# Variants of a minibinder against ProP effector

The target was ProP effector from Xenorhabdus.

Target sequence: MATREEKKQAAREARTLLEGFWPTLFCYRVPRPLKVGVLDDLISDAKARGLPFDKEILREALVNYTVRYRYQKTLAKGGKRYGLDGKADGVVTDEQQAYAKGLIIQRDAKAALAKNLNK

Starting binder sequence: MTEEEIEEEVRRQKEEMRKGTLTSKEAAVALLREFRLAASLPPSKSERYKEELIEAWHEGEAVAAAQ

Modelled complex:
Amino acid sequence: MATREEKKQAAREARTLLEGFWPTLFCYRVPRPLKVGVLDDLISDAKARGLPFDKEILREALVNYTVRYRYQKTLAKGGKRYGLDGKADGVVTDEQQAYAKGLIIQRDAKAALAKNLNK
Amino acid sequence: MTEEEIEEEVRRQKEEMRKGTLTSKEAAVALLREFRLAASLPPSKSERYKEELIEAWHEGEAVAAAQ
């Protein structure tokens, strides 16, 4: 109960943080693969702008963003990675793409099983 | 919360930030909460209040640094 509510609150905070302060890159509805090293960029930008966000809160928000199904689907499609300025910087490697596809398959299988059990 | 209640809460938080007494952790929590509240306002008000909250935080930082 408290753990579930705490997870909901953390998710709302992560979305507000990323979409509120870095809207050029972060969109939970239509995410794009993130540049490798984007956490360091977030830390540097928050410091440069005098924002009160430390490494830990930024790291936790990125974890929240990247574990989501919609984000993993974008990795599964492959293509370019994007930095805070919205410009391409790097690529999703074939290995990274394959790993994301496996995660999507596993999640789709779990969802199908849960739906059948409720019937 | 009503729109009027949100606006009063944002005004209260801006004054708190301007005092320069919040720690960085307190300010981070406050900014995120206020940004969520402001997001339910009409877009032009929402953007204005978000900018004002950041400005109030900077004003408070300047006050704290002067001490």
């Amino acid at each position: 109960m408290a753990t579930r509510e705490e997870k909901k609150q953390a998710a709302r905070e992560a979305r507000t943080l990323l979409e509120g302060f870095w809207p050029t890159l972060f969109c939970y509805r239509v995410p794009r693969p993130l540049k490798v090293g984007v956490l360091d960029d977030l830390i540097s930008d928050a410091k440069a702008r005098g924002l009160p966000f430390d490494k830990e809160i930024l790291r936790e928000a990125l974890v929240n963003y990247t574990v989501r199904y919609r984000y993993q689907k974008t990795l599964a499609k492959g293509g370019k990675r994007y930095g805070l300025d919205g410009k391409a910087d790097g690529v999703v490697t074939d290995e990274q793409q394959a790993y994301a596809k496996g995660l999507i398959i596993q999640r789709d299988a779990k969802a199908a099983l849960a739906k059948n059990l409720n019937k | 919360m009503t729109e009027e209640e949100i606006e009063e809460e944002v005004r209260r938080q801006k004054e708190e930030m301007r005092k320069g007494t919040l720690t960085s952790k307190e300010a981070a929590v406050a900014l995120l909460r206020e940004f969520r509240l402001a997001a339910s306002l009409p877009p032009s008000k929402s953007e204005r209040y978000k900018e004002e909250l950041i400005e109030a935080w900077h004003e408070g930082e300047a006050v704290a640094a002067a001490q």

All structures and binding effects described here were predicted by computation, and none was measured in a laboratory.

## Trial 1: R36L

R36, on helix 2 of the binder, lay against target R12, putting two positive charges close together. The R36L variant was predicted to bind far more weakly than the starting design. It had no reliable placement on the target. Removing a charge repulsion would ordinarily help, so the contacts did not explain this loss.

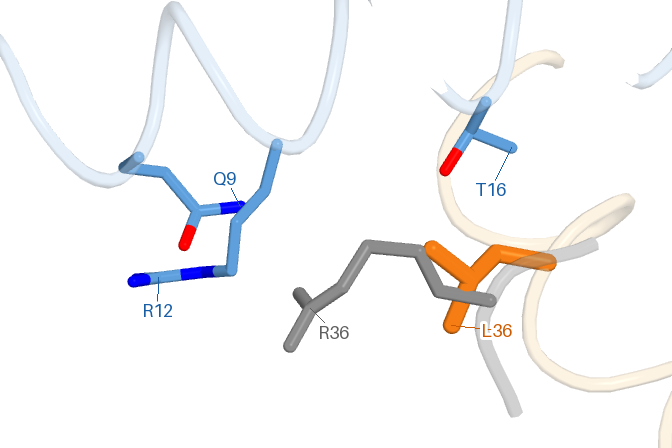
R36L near target Q9, R12 and T16, with the old side chain in gray, the new one in orange and target residues in blue. The close-ups each come from a single predicted structure, whose polar contacts are dashed; the description keeps to bonds found in a majority of the models.

## Trial 2: A27E

A27, also on helix 2, rested its methyl group against target P52. The binder with A27E was expected to bind much less avidly than the starting design. Its position on the target was uncertain, but a long, charged glutamate probably made a poor substitute beside the nonpolar proline ring.

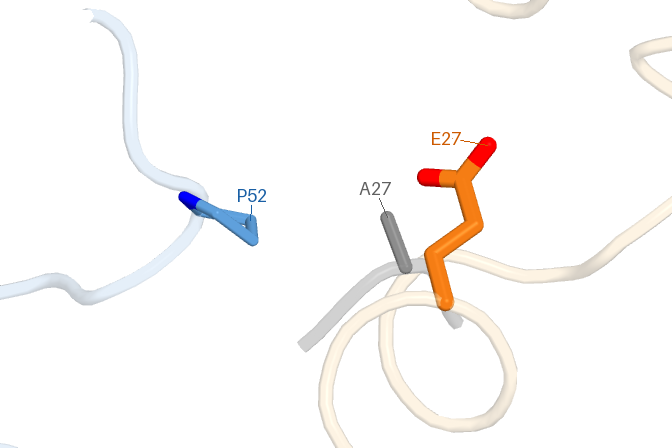
The A27E swap beside target P52.

## Trial 3: L32Y and F35W

Two helix 2 residues were enlarged together by L32Y and F35W. L32 had touched target T16, L17 and F53, while F35 had lain over target G20 and F21. In the prediction, this variant bound far worse than the starting design. No convincing complex emerged. The bigger rings may have crowded the interface, though the loss could not be assigned to either swap.

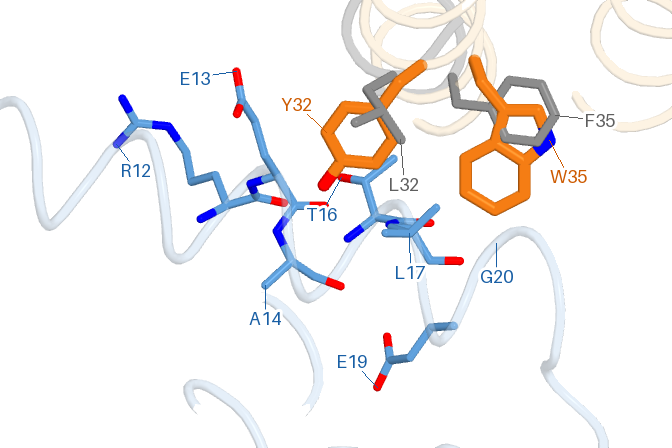
L32Y and F35W laid onto the earlier design's pose, with target residues including T16, L17 and G20.

## Trial 4: H58D

On helix 3, binder H58 made a hydrogen bond to the backbone of target R49 and touched target G50. The H58D variant showed much weaker computed binding than the starting design. The aspartate's contacts could not be established. Histidine can donate a hydrogen bond to a backbone carbonyl and a charged aspartate cannot, which offered a plausible reason.

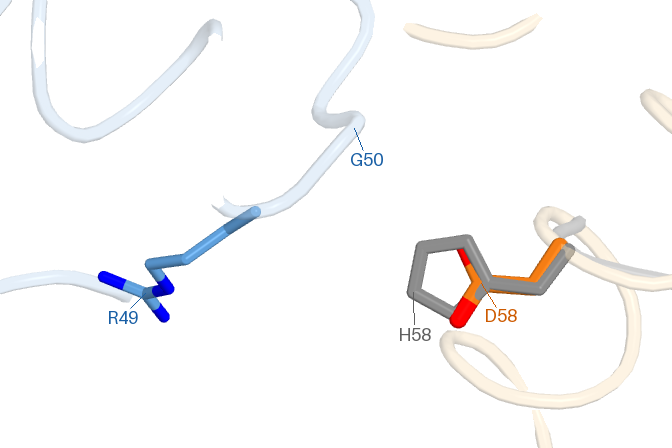
H58D laid onto the earlier design's pose, beside target R49 and G50.

## Trial 5: L32N

L32N put an amide where the binder's leucine had met target T16, L17 and F53. This binder was predicted to hold the target far less avidly than the starting design. It lacked a well-defined binding mode. Asparagine is not much smaller than leucine, so the likelier problem was its polarity against a largely hydrophobic patch.

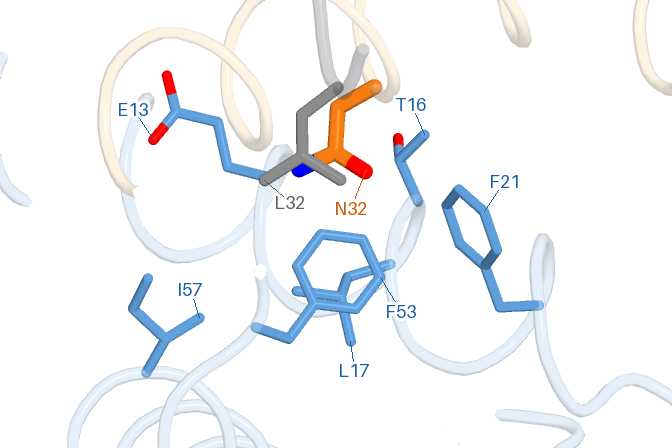
L32N among target E13, T16, L17, F21, F53 and I57.

## Trial 6: I54R

I54, on binder helix 3, made a nonpolar contact with target F21. As modelled, the I54R variant bound much worse than the starting design. It could not be placed with confidence. Arginine's length and charge presumably suited the site poorly, and the positive charge of nearby target R49 may have added to the cost.

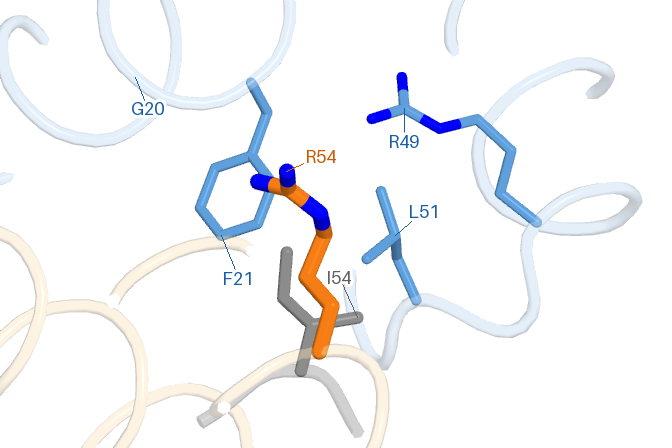
I54R with target G20, F21, R49 and L51.

## Trial 7: L32T

L32T shortened the helix 2 side chain that touched target T16, L17 and F53, and gave it a hydroxyl. The variant was expected to show far weaker binding than the starting design. No dependable bound structure resulted. Like asparagine, threonine probably offered too little nonpolar surface while bringing a polar group that was costly to bury.

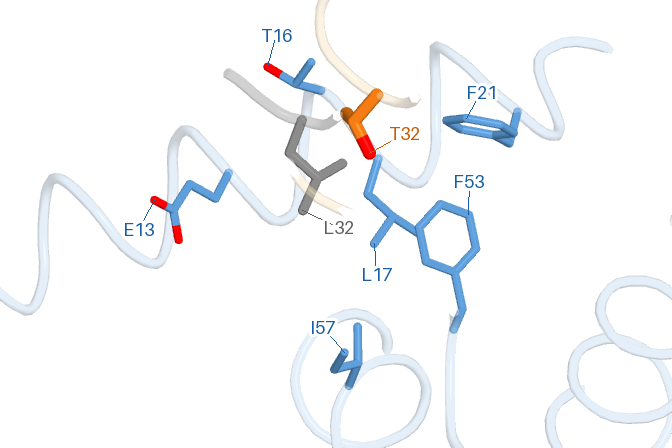
L32T and the target surface around T16, L17 and F53.

## Trial 8: L31A

L31 reached from binder helix 2 to target F21 and P52, and L31A cut it back to a methyl group. The resulting binder was computed to bind much less avidly than the starting design, which was still the best design so far. Its bound arrangement was unresolved, but alanine likely left a gap in the hydrophobic contact.

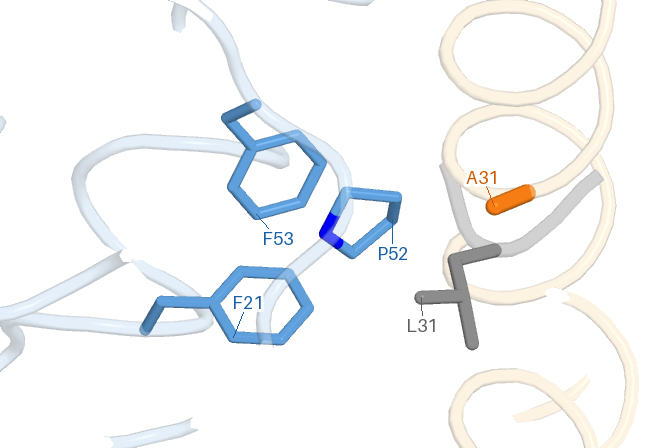
L31A beside target F21, P52 and F53.

## Trial 9: L32I

L32I exchanged the leucine facing target T16, L17 and F53 for its isomer, which branches closer to the backbone. The variant was predicted to bind far better than the starting design, and the swap was carried forward.

I32 kept the leucine's partners and also touched target E13. Its shape apparently fitted the patch more closely without sacrificing hydrophobicity. Branching alone could not account for the gain, since threonine branches at the same carbon.

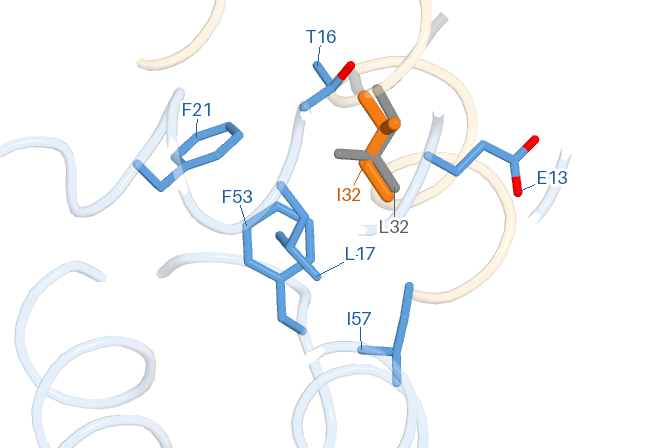
L32I against target residues including E13, T16, L17 and F53.

## Trial 10: S24I

S24, near the start of binder helix 2, only grazed target P52. The S24I variant gave much weaker predicted binding than the best design so far, which now carried I32. There was no trustworthy complex to inspect. The serine's marginal contact did not explain so large a loss, although serine often stabilizes the start of a helix in a way isoleucine cannot.

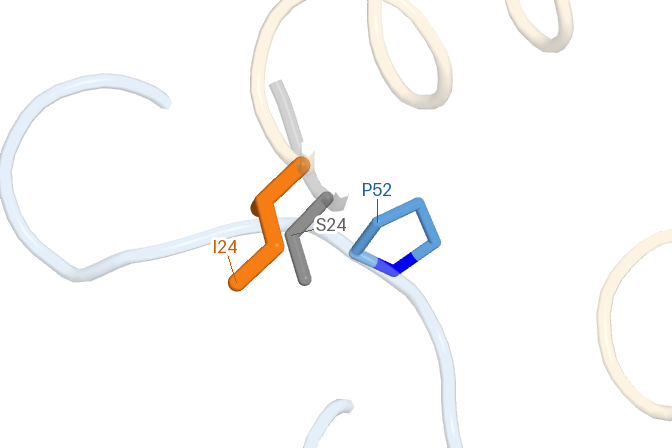
The S24I swap near target P52.

## Trial 11: F35Y

F35Y added a hydroxyl to the helix 2 ring that covered target G20 and F21. This binder was expected to bind less avidly than the best design so far, so F35 stayed. Y35 touched the same target residues, leaving no obvious explanation in the contacts. The hydroxyl may have been partly shielded from water without finding a hydrogen-bond partner.

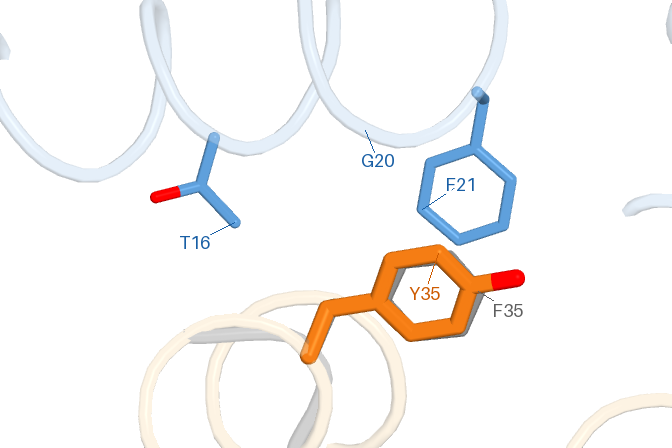
F35Y with target T16, G20 and F21.

## Trial 12: S24M and I32M

S24M and I32M placed two methionines on helix 2. S24 had just brushed target P52, whereas I32 had sat against target E13, T16, L17 and F53. By computation, the variant bound far worse than the best design so far. It had no clear position on the target. Flexible methionine may have fitted less snugly than isoleucine, but replacing S24 had already proved costly by itself, so either swap could have been responsible.

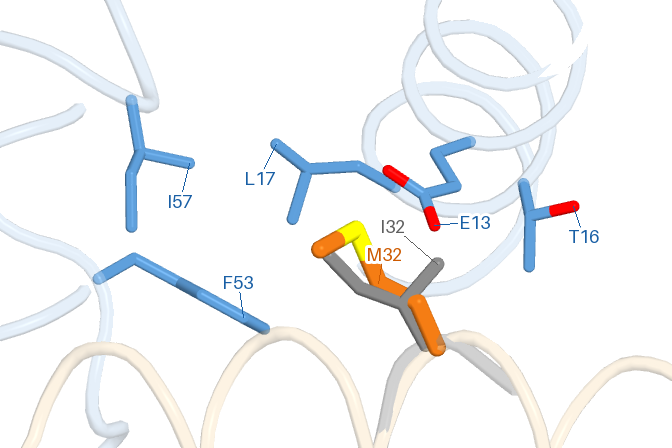
I32M among target E13, T16, L17, F53 and I57.

## Trial 13: W57Y

W57, on binder helix 3, lay against target P52 and formed a hydrogen bond to the backbone of target G50. The W57Y variant was predicted to show stronger binding than the best design so far, and Y57 was kept alongside I32.

Tyrosine preserved the P52 contact but not the hydrogen bond, and binder H58 lost its contact with target G50. Those losses did not explain the improvement. Aromatic rings pair well with proline, and the smaller ring perhaps let the binder settle more comfortably against this target loop.

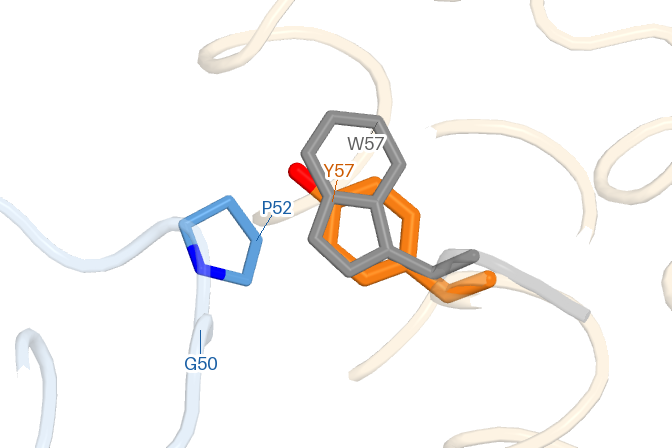
W57Y beside target G50 and P52.

## Trial 14: I54Y

In the design carrying I32 and Y57, binder I54 touched both F21 and L51 of the target. With I54Y, the binder was computed to bind far less avidly than the best design so far. Its placement was unreliable. Taken with the arginine result, this suggested that the helix 3 site had little room for a larger, more polar side chain.

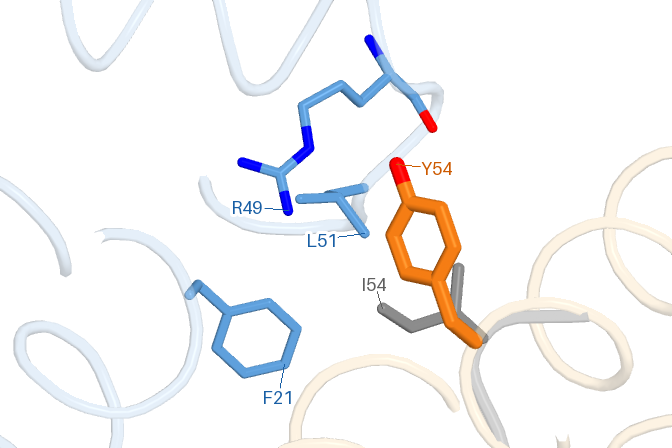
I54Y laid onto the earlier design's pose, with target F21, R49 and L51.

## Trial 15: Y57R

Y57R replaced the helix 3 ring resting on target P52 with a flexible, positively charged side chain. In the prediction, the variant bound much worse than the best design so far. No credible binding mode was found. Both tryptophan and tyrosine had supported an interface, so the proline probably needed an aromatic face here.

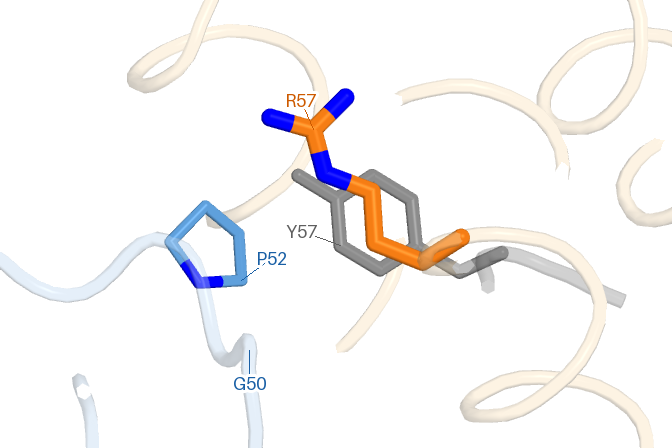
Y57R near target G50 and P52.

## Trial 16: F35K

F35K put lysine in place of the helix 2 phenylalanine over target G20 and F21. The variant was expected to show far weaker binding than the best design so far, and it was not kept.

K35 still reached those residues and added target T16, but the interface shifted elsewhere. Binder K50 met target F21 and came near the like charge of target R49, while binder H58 moved its hydrogen bond from the backbone of target R49 to that of G50. Binder I54 no longer lay against target F21, nor binder R36 against target R12. The phenyl ring therefore seemed to help seat the whole binder.

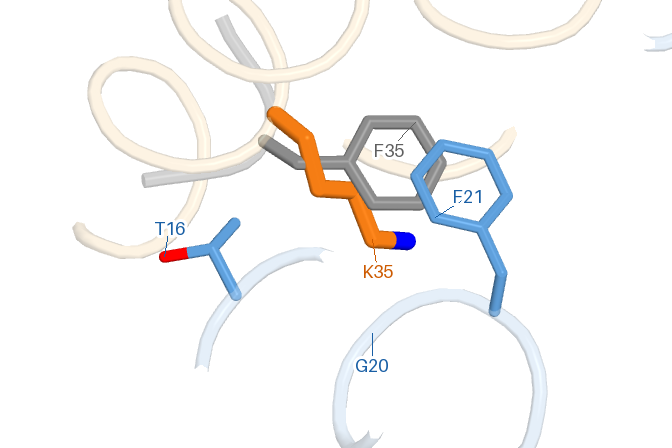
F35K against target T16, G20 and F21.

## Trial 17: M17F and V29K

M17F, on binder helix 1, was paired with V29K, on helix 2. Neither original residue had any consistent contact with the target. The variant was predicted to bind better than the best design so far, and both swaps were kept.

F17 likewise made no regular target contact, and K29 only skimmed target E13. A weak attraction between lysine and glutamate may have helped, or phenylalanine may have steadied the binder's own fold. Neither swap was tested alone, so their contributions could not be separated.

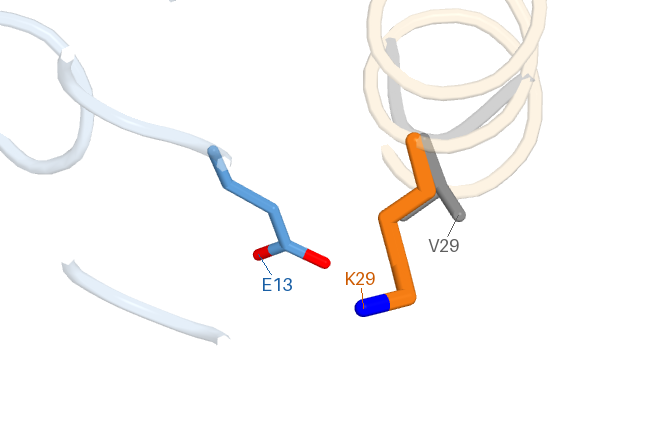
The V29K swap near target E13.

## What this target wants from a binder

The best design overall carried M17F, V29K, L32I and W57Y. It was predicted to bind far better than the starting design, and its interface was modelled with confidence.

Final binder sequence: MTEEEIEEEVRRQKEEFRKGTLTSKEAAKALIREFRLAASLPPSKSERYKEELIEAYHEGEAVAAAQ

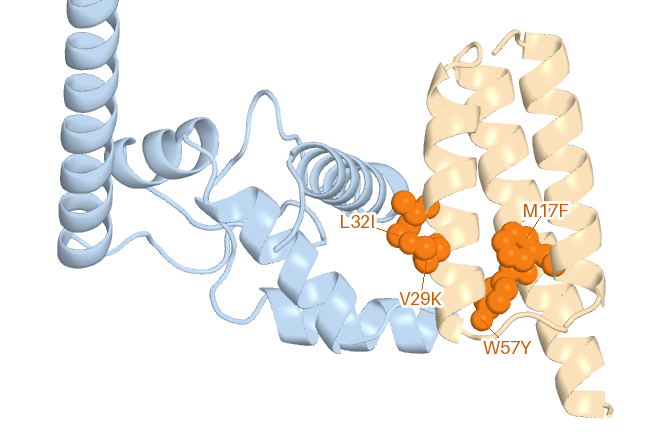
The whole final complex, with the target in pale blue, the binder in pale orange and the side chains that differ from the start as orange spheres.

The predictions favored a closely fitted, mostly nonpolar face on binder helices 2 and 3. At binder position 32, isoleucine did best against target E13, T16, L17 and F53. Phenylalanine was preferred at position 35, over target G20 and F21, and a compact isoleucine at position 54, against target F21 and L51. Around target P52 and F53, the favored binder offered small residues at A27 and A28 and a full-sized hydrophobic one at L31. An aromatic ring at position 57 also covered target P52, with tyrosine ahead of tryptophan.

Among the binder's polar residues, the predictions favored keeping H58, with its hydrogen bond to the backbone of target R49. They also favored S24 and R36, for reasons the contacts left unclear, and supported F17 and K29 only as a pair. They disfavored glutamate at binder position 27, aspartate at 58, truncation at 31, small polar residues at 32, tyrosine at 35 or 54, and positive charges at 35, 54 or 57.